Interviewer: How does a binder grip a surface of strands and loops where exposed aromatic rings lie among charged and polar groups? Our target is a DUF669 domain-containing protein from an Armatimonadota bacterium, and our binder is a 93-residue minibinder.

Target sequence: MAMILTIQSTEPLPTGEYRVKLVELTTVDGKYGEQLRWKLEVAQGEYAGRTLTAFCSPSGNPASKCVRWVSALIGRPLQAGEQVDLATLVGKEARAVVIVKATPEGREVNSVQELLPLRPRPAREDATLLDD

Starting binder: SRRSAERAAELLDIVQNKSDYSFQTPGRPEERPEEPSAEEVVDILMRNGMTPEEFKEFLRRLPEEPMREIARVAIRRYGGDYRRVYEELLRER

Modelled complex:
């Protein structure tokens, strides 16, 4: 069986909006408490296959980053009292707003600023579900 | 105090999301987030108008070590009411 080494790019993605797929969502221990680690993969275009990692607190607060990102992947707002099995989010897609930031050491890295739901496709005005 | 607990949760969300660098390394996940120091946390909390009661509820949500570090910084910088609420929190444990 062949062993293949892929040389990975270290350049950040250009600032822009990317369609991404959630490929992994795990808990990690942060300094100030538990966090969720989001692993996103660019799903299409020139940079398809590139990965981005982001973090958030596991907060159920409706205004939190966590709830906004869950809502974006599901594609709808969430209701008070609603429960979401986070494992079901793996494989879902969203639009990621990605920028380039400098670290304190001066290295350029990406930051995922927000996830937004996929844009609905416009309904076709002459679409027919019947072939009559 | 319920409002203070809700505000503390919001402040903790802000703290945990302040350093949200995403490292672009295909196939090499970041092991942990870049997180602010105790000094930076206190700066963030004060810029966001945290009250001593909100500070107490904020500390209640933390693991013991960062709780002590952040309390020490806040008490050193602002004294008075922040020392009082921290001592109250310790008595409640």
């Amino acid at each position: 069986m062949a062993m293949i080494l892929t040389i990975q790019s270290t350049e950040p993605l250009p600032t822009g909006e990317y369609r991404v797929k959630l490929v992994e969502l795990t808990t990690v221990d942060g300094k100030y408490g538990e966090q969720l680690r989001w692993k996103l993969e660019v799903a299409q275009g020139e940079y398809a296959g590139r990965t981005l990692t982001a973090f958030c607190s596991p907060s159920g607060n409706p205004a939190s980053k966590c709830v906004r990102w869950v809502s974006a992947l599901i594609g709808r707002p969430l209701q008070a009292g609603e429960q979401v099995d986070l494992a079901t989010l793996v494989g879902k897609e969203a639009r990621a707003v990605v920028i380039v930031k400098a670290t304190p050491e001066g290295r350029e890295v990406n930051s995922v600023q927000e996830l937004l739901p996929l844009r609905p496709r416009p309904a076709r005005e002459d679409a027919t579900l019947l072939d009559d | 105090s319920r409002r203070s607990a809700e505000r503390a949760a919001e402040l903790l969300d802000i703290v945990q999301n302040k350093s949200d660098y995403s490292f672009q390394t295909p196939g090499r996940p970041e092991e942990r987030p870049e997180e602010p120091s105790a000094e930076e946390v206190v700066d963030i909390l004060m810029r966001n108008g945290m009250t001593p009661e909100e500070f107490k509820e904020f500390l209640r949500r933390l693991p013991e070590e960062p709780m002590r570090e952040i309390a020490r910084v806040a008490i050193r910088r602002y004294g008075g009411d922040y020392r009082r609420v921290y001592e109250e929190l310790l008595r409640e444990r």

Designer: The starting design surrounds the target's Y32 with nonpolar side chains, hydrogen-bonds to its S57 and S59, and runs a long loop across its strands. All structures and outcomes here are computed predictions, untested by experiment.

Interviewer: A colleague expects F23P, in that binder loop, to weaken binding. Do you agree?

Designer: No, predicted binding is comparable, so the starting design stays. The phenylalanine rests against target R107 and V109. Proline meets target T53 instead, while binder Q24 picks up V109, perhaps compensating.

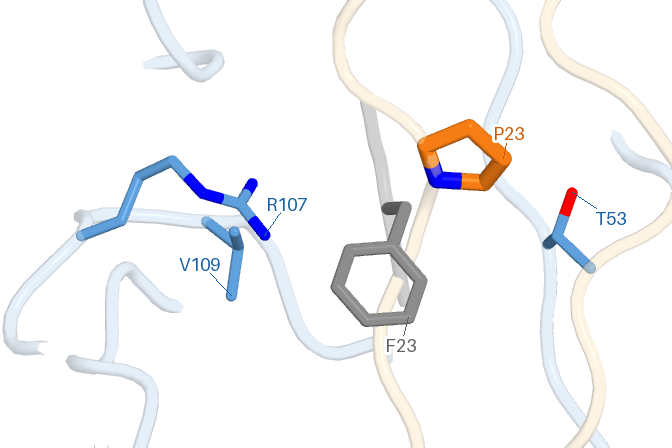
F23P beside target T53, R107 and V109, with the old side chain gray, the new one orange and target residues blue. Only one of the repeated predictions is pictured each time, with dashes for its possible hydrogen bonds; the text follows the consensus of the predictions, so the two can differ.

Interviewer: How does Q16K, in the first helix, affect the bound state?

Designer: It is predicted to be more stable, and this variant becomes the current lead. Lysine keeps glutamine's hydrogen bond to the target's E34 backbone and its contact with S57. It adds a hydrogen bond to S57 and lies against Y32, apparently tying two target loops together.

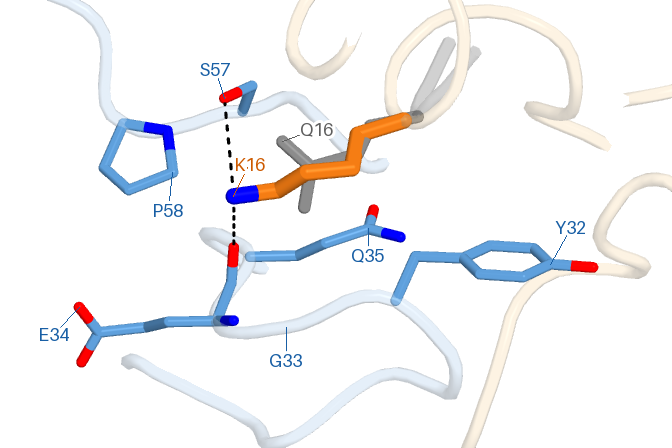
Q16K near target Y32, E34 and S57.

Interviewer: Does K16R reduce binding?

Designer: Yes, predicted binding falls, so lysine stays. Arginine still bonds to target S57, but trades the E34 backbone for that of Y32 and no longer lies against Y32. Both are positive, so the shape of the tip probably matters.

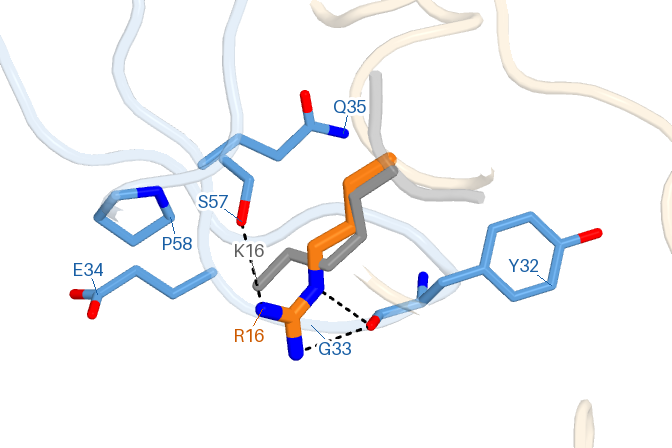
K16R near target Y32, E34 and S57.

Interviewer: Sum up E31N, in the long loop.

Designer: Essentially unaltered predicted binding, and it isn't adopted. Both side chains only graze target R37 and F55, so there seems little to lose.

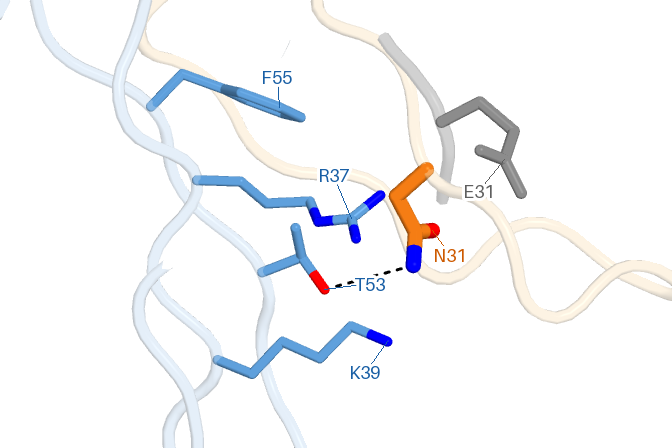
E31N near target R37 and F55.

Interviewer: Is my colleague right that D20E, in the same loop, binds more poorly?

Designer: No, the prediction is about level, and the current lead stands. Aspartate's salt bridge to target K101 gives way to faint contacts, and binder S22 loses its backbone hydrogen bond to target N110. The contacts don't explain why that costs so little.

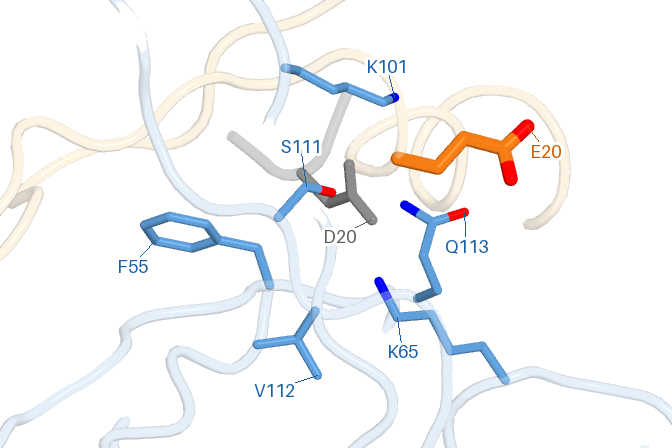
D20E near target K101, S111 and Q113.

Interviewer: What does D13E, in the first helix, do to the bound state?

Designer: It destabilises the modelled complex, so aspartate stays. D13 hydrogen-bonds to target S57 and S59, whereas glutamate hardly reaches either. One extra methylene probably puts the carboxylate out of register with them.

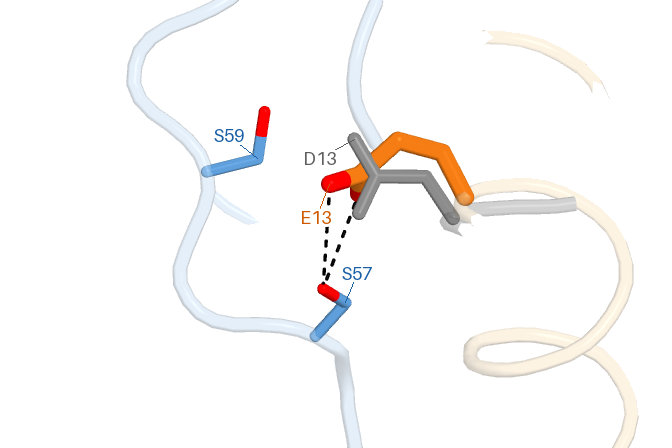
D13E near target S57 and S59.

Interviewer: Do E31M and E69R together reduce binding?

Designer: Yes, sharply in the prediction, and both are dropped. Binder E31 has only marginal contacts, but E69, in the fourth helix, forms a salt bridge with target K31. Arginine there could repel that lysine. The variant has no reliable placement, though, and neither change is isolated.

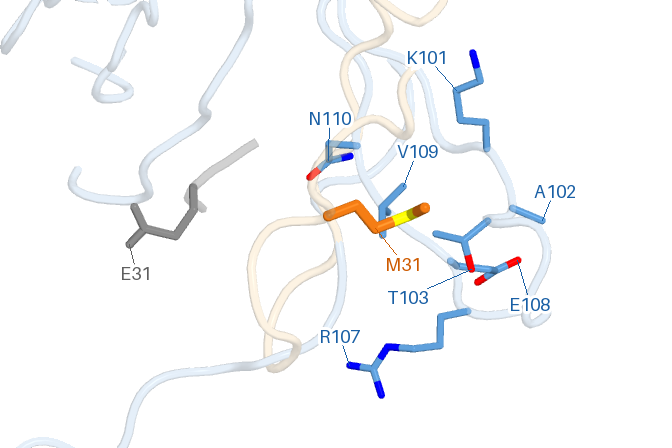
E31M, with the variant laid onto the earlier design's pose, near target T103, R107 and V109.

Interviewer: What is the consequence of E31Y with A38Y?

Designer: Reduced predicted binding, so neither is kept. The loop tyrosine reaches target T103. The one in the second helix meets target K31 and Y32, where alanine only brushed Y32. Meanwhile binder K16 loses its bond to target S57, so the added bulk may disturb better contacts.

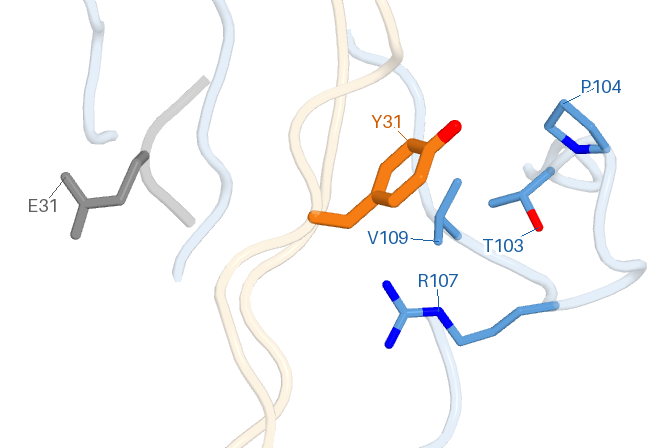
E31Y, with the old binder laid onto the new pose, near target T103, P104 and R107.

Interviewer: My colleague suspects L12Y, in the first helix, weakens binding. Your view?

Designer: The prediction agrees: it is much weaker, and leucine stays. Leucine only skims target Y32. Tyrosine may crowd that spot or disturb the binder's fold, but with no dependable model of the complex, I can't tell.

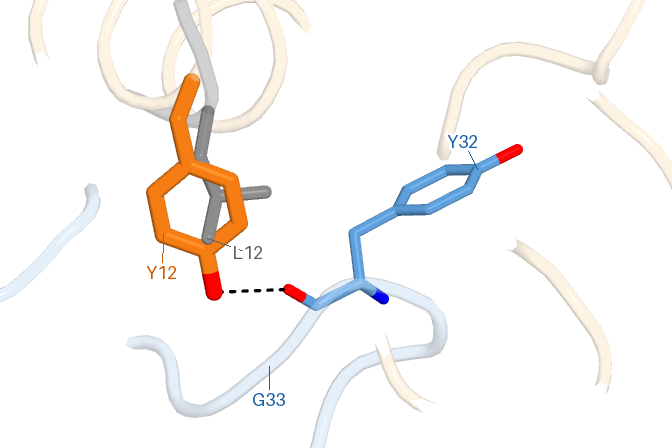
L12Y near target Y32 and G33.

Interviewer: How would you describe the effect of S19A, just past that helix?

Designer: The bound state is predicted to be far more stable, making this the current lead. Serine has no lasting target contact, while alanine lightly touches target Q35, F55 and K65. Binder K16 gains a backbone hydrogen bond to target Q35, though binder S22 and E35 lose bonds. Shedding a hydroxyl beside an aromatic ring may help, but the contacts hardly explain so large a gain.

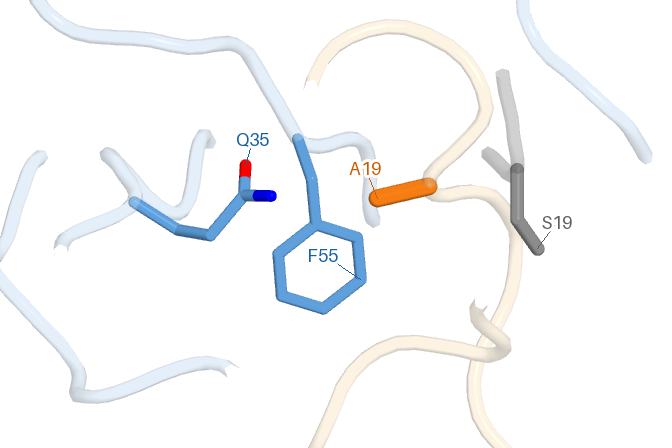
S19A near target Q35 and F55.

Interviewer: Does P33E, in the long loop, cost any binding?

Designer: No, predicted binding holds, and the current lead is unchanged. Proline's contact with target F55 disappears, and glutamate finds no steady partner. Other contacts reshuffle, with a new salt bridge from binder E30 to target R37 possibly offsetting the losses.

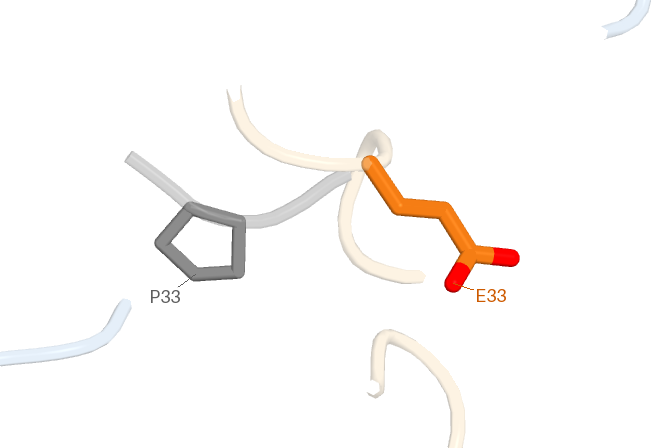
P33E, with the old binder laid onto the new pose and no target residue close enough to draw.

Interviewer: Give me the verdict on E35A, further along the loop.

Designer: Weaker predicted binding, so glutamate stays. It lies along target G30, K31 and Y32 and hydrogen-bonds to the K31 backbone. Alanine loses G30 and the hydrogen bond, which suggests that reach and a polar tip count here.

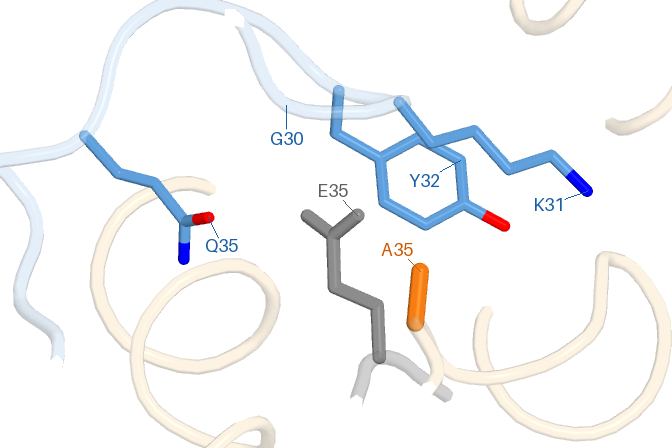
E35A near target G30, K31 and Y32.

Interviewer: Would my colleague be right to expect poorer binding from K16A?

Designer: Yes, far poorer in the prediction, and it is discarded. Lysine touches target Y32 and G33 and bonds to E34, Q35 and S57, while alanine merely grazes Q35. The binder shifts, losing the bond from its D13 to target S57 and the bridge from its D20 to target K101. Lysine seems to anchor the whole arrangement.

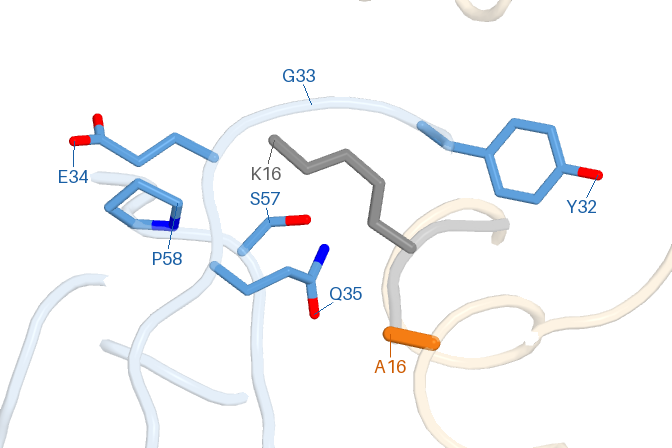
K16A near target Y32, E34, Q35 and S57.

Interviewer: How does the bound state respond to L12V with A19E?

Designer: It is predicted to be greatly destabilised, so neither is kept. Valine loses leucine's faint contact with target Y32. Glutamate, replacing the alanine near target F55, bridges to target K101, while binder D20 switches from that lysine to target K65. The acids may compete, though valine could also be responsible.

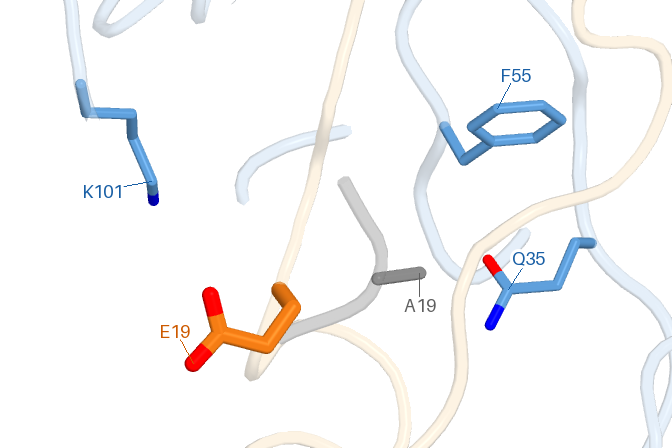
A19E near target Q35, F55 and K101.

Interviewer: Does I70V, in the fourth helix, reduce binding?

Designer: No, predicted binding holds, though isoleucine is retained. The shorter valine nearly loses touch with target Y32, but the other binder residues around that ring probably suffice.

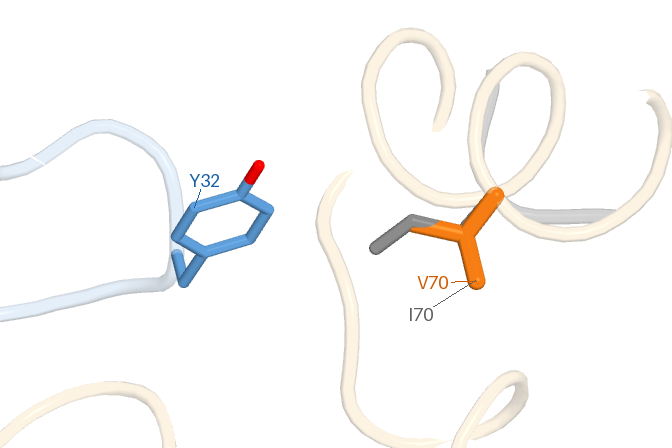
I70V beside target Y32.

Interviewer: Sum up Y21M with E35T, both in the long loop.

Designer: Much weaker predicted binding, and both are dropped. Methionine loses tyrosine's contact with target V109. Threonine, like alanine before it, gives up target G30 and the bond to the K31 backbone. Either loss could contribute.

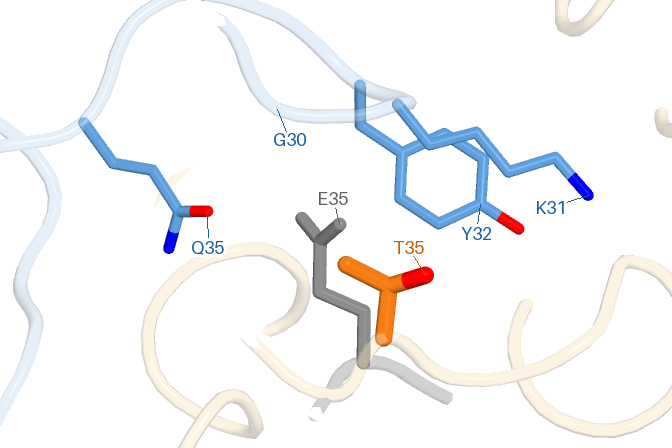
E35T near target G30, K31 and Y32.

Interviewer: My colleague thinks V15S with E35R binds more poorly. Is that so?

Designer: Yes, the predicted drop is large, and the current lead stands. Serine removes a nonpolar contact between the first helix and target Y32, while arginine replaces the bonding glutamate with a positive charge near target K31. Both are plausible causes, but the variant cannot be placed with confidence.

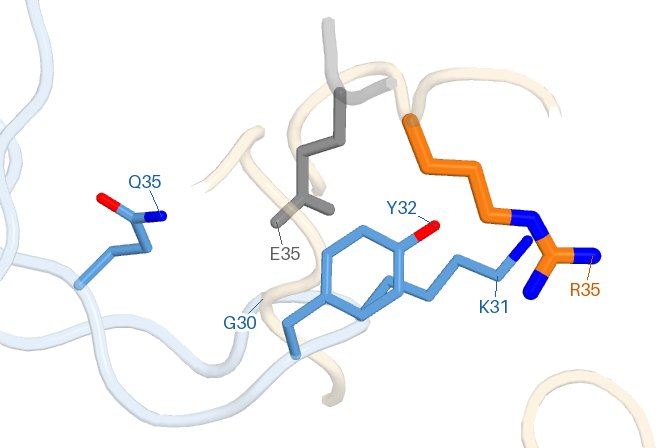
E35R, with the variant laid onto the earlier design's pose, near target G30, K31 and Y32.

Interviewer: What do N17D and F23P together do to the bound state?

Designer: They stabilise it in the prediction, and both are kept. In the first helix, aspartate preserves asparagine's hydrogen bond to the target's S57 backbone and its contact with K65, whose positive charge may favor an acid. Position 23 moves from target T103 and P104 to V109. F23P alone was neutral, but in a different background, so I can't credit aspartate alone.

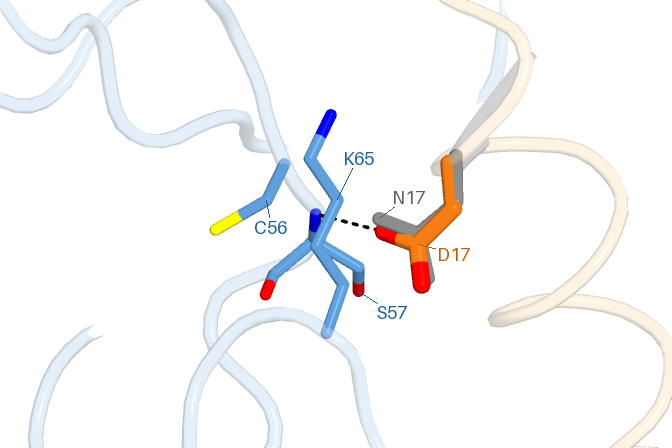
N17D near target S57 and K65.

Interviewer: Which design is best overall?

Designer: This last one, carrying Q16K, N17D, S19A and F23P. It is predicted to bind far better than the start, with a confidently modelled interface.

Final binder: SRRSAERAAELLDIVKDKADYSPQTPGRPEERPEEPSAEEVVDILMRNGMTPEEFKEFLRRLPEEPMREIARVAIRRYGGDYRRVYEELLRER

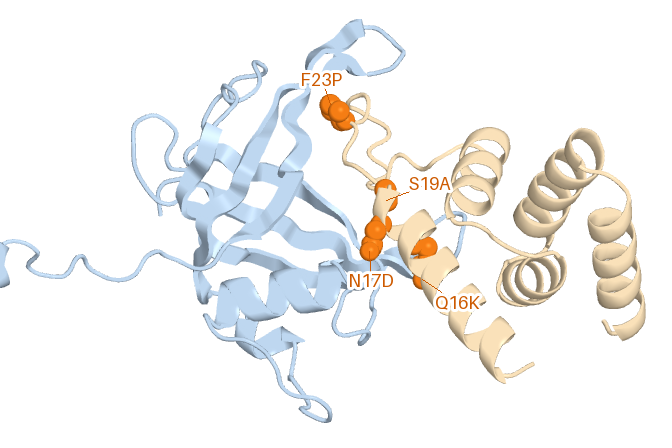
The final complex, with the target pale blue, the binder pale orange and side chains that differ from the start as orange spheres.

Interviewer: So what does this target want from a binder?

Designer: The predictions favor a nonpolar cradle for target Y32, built from binder V15, P36, V41, L62, P63, P66 and I70, with a little slack at 70. They favor lysine at binder position 16, linking the target's Y32 loop to S57, and a short aspartate at 13 for target S57 and S59. Alanine suits 19, beside target F55, and glutamate suits 35, along the target's K31 backbone.

The best model also sets binder D17, D20 and E69 against target K65, K101 and K31, respectively, although losing the K101 bridge with D20E costs little. Binder positions 23 and 33 tolerate the changes tried, and 31 accepts asparagine.

The predictions argue against arginine or alanine at 16, a longer acid at 13, tyrosine at 12 and a shortened side chain at 35. More tentatively, since the evidence comes from paired changes, they discourage an acid at 19 and positive charge facing target K31.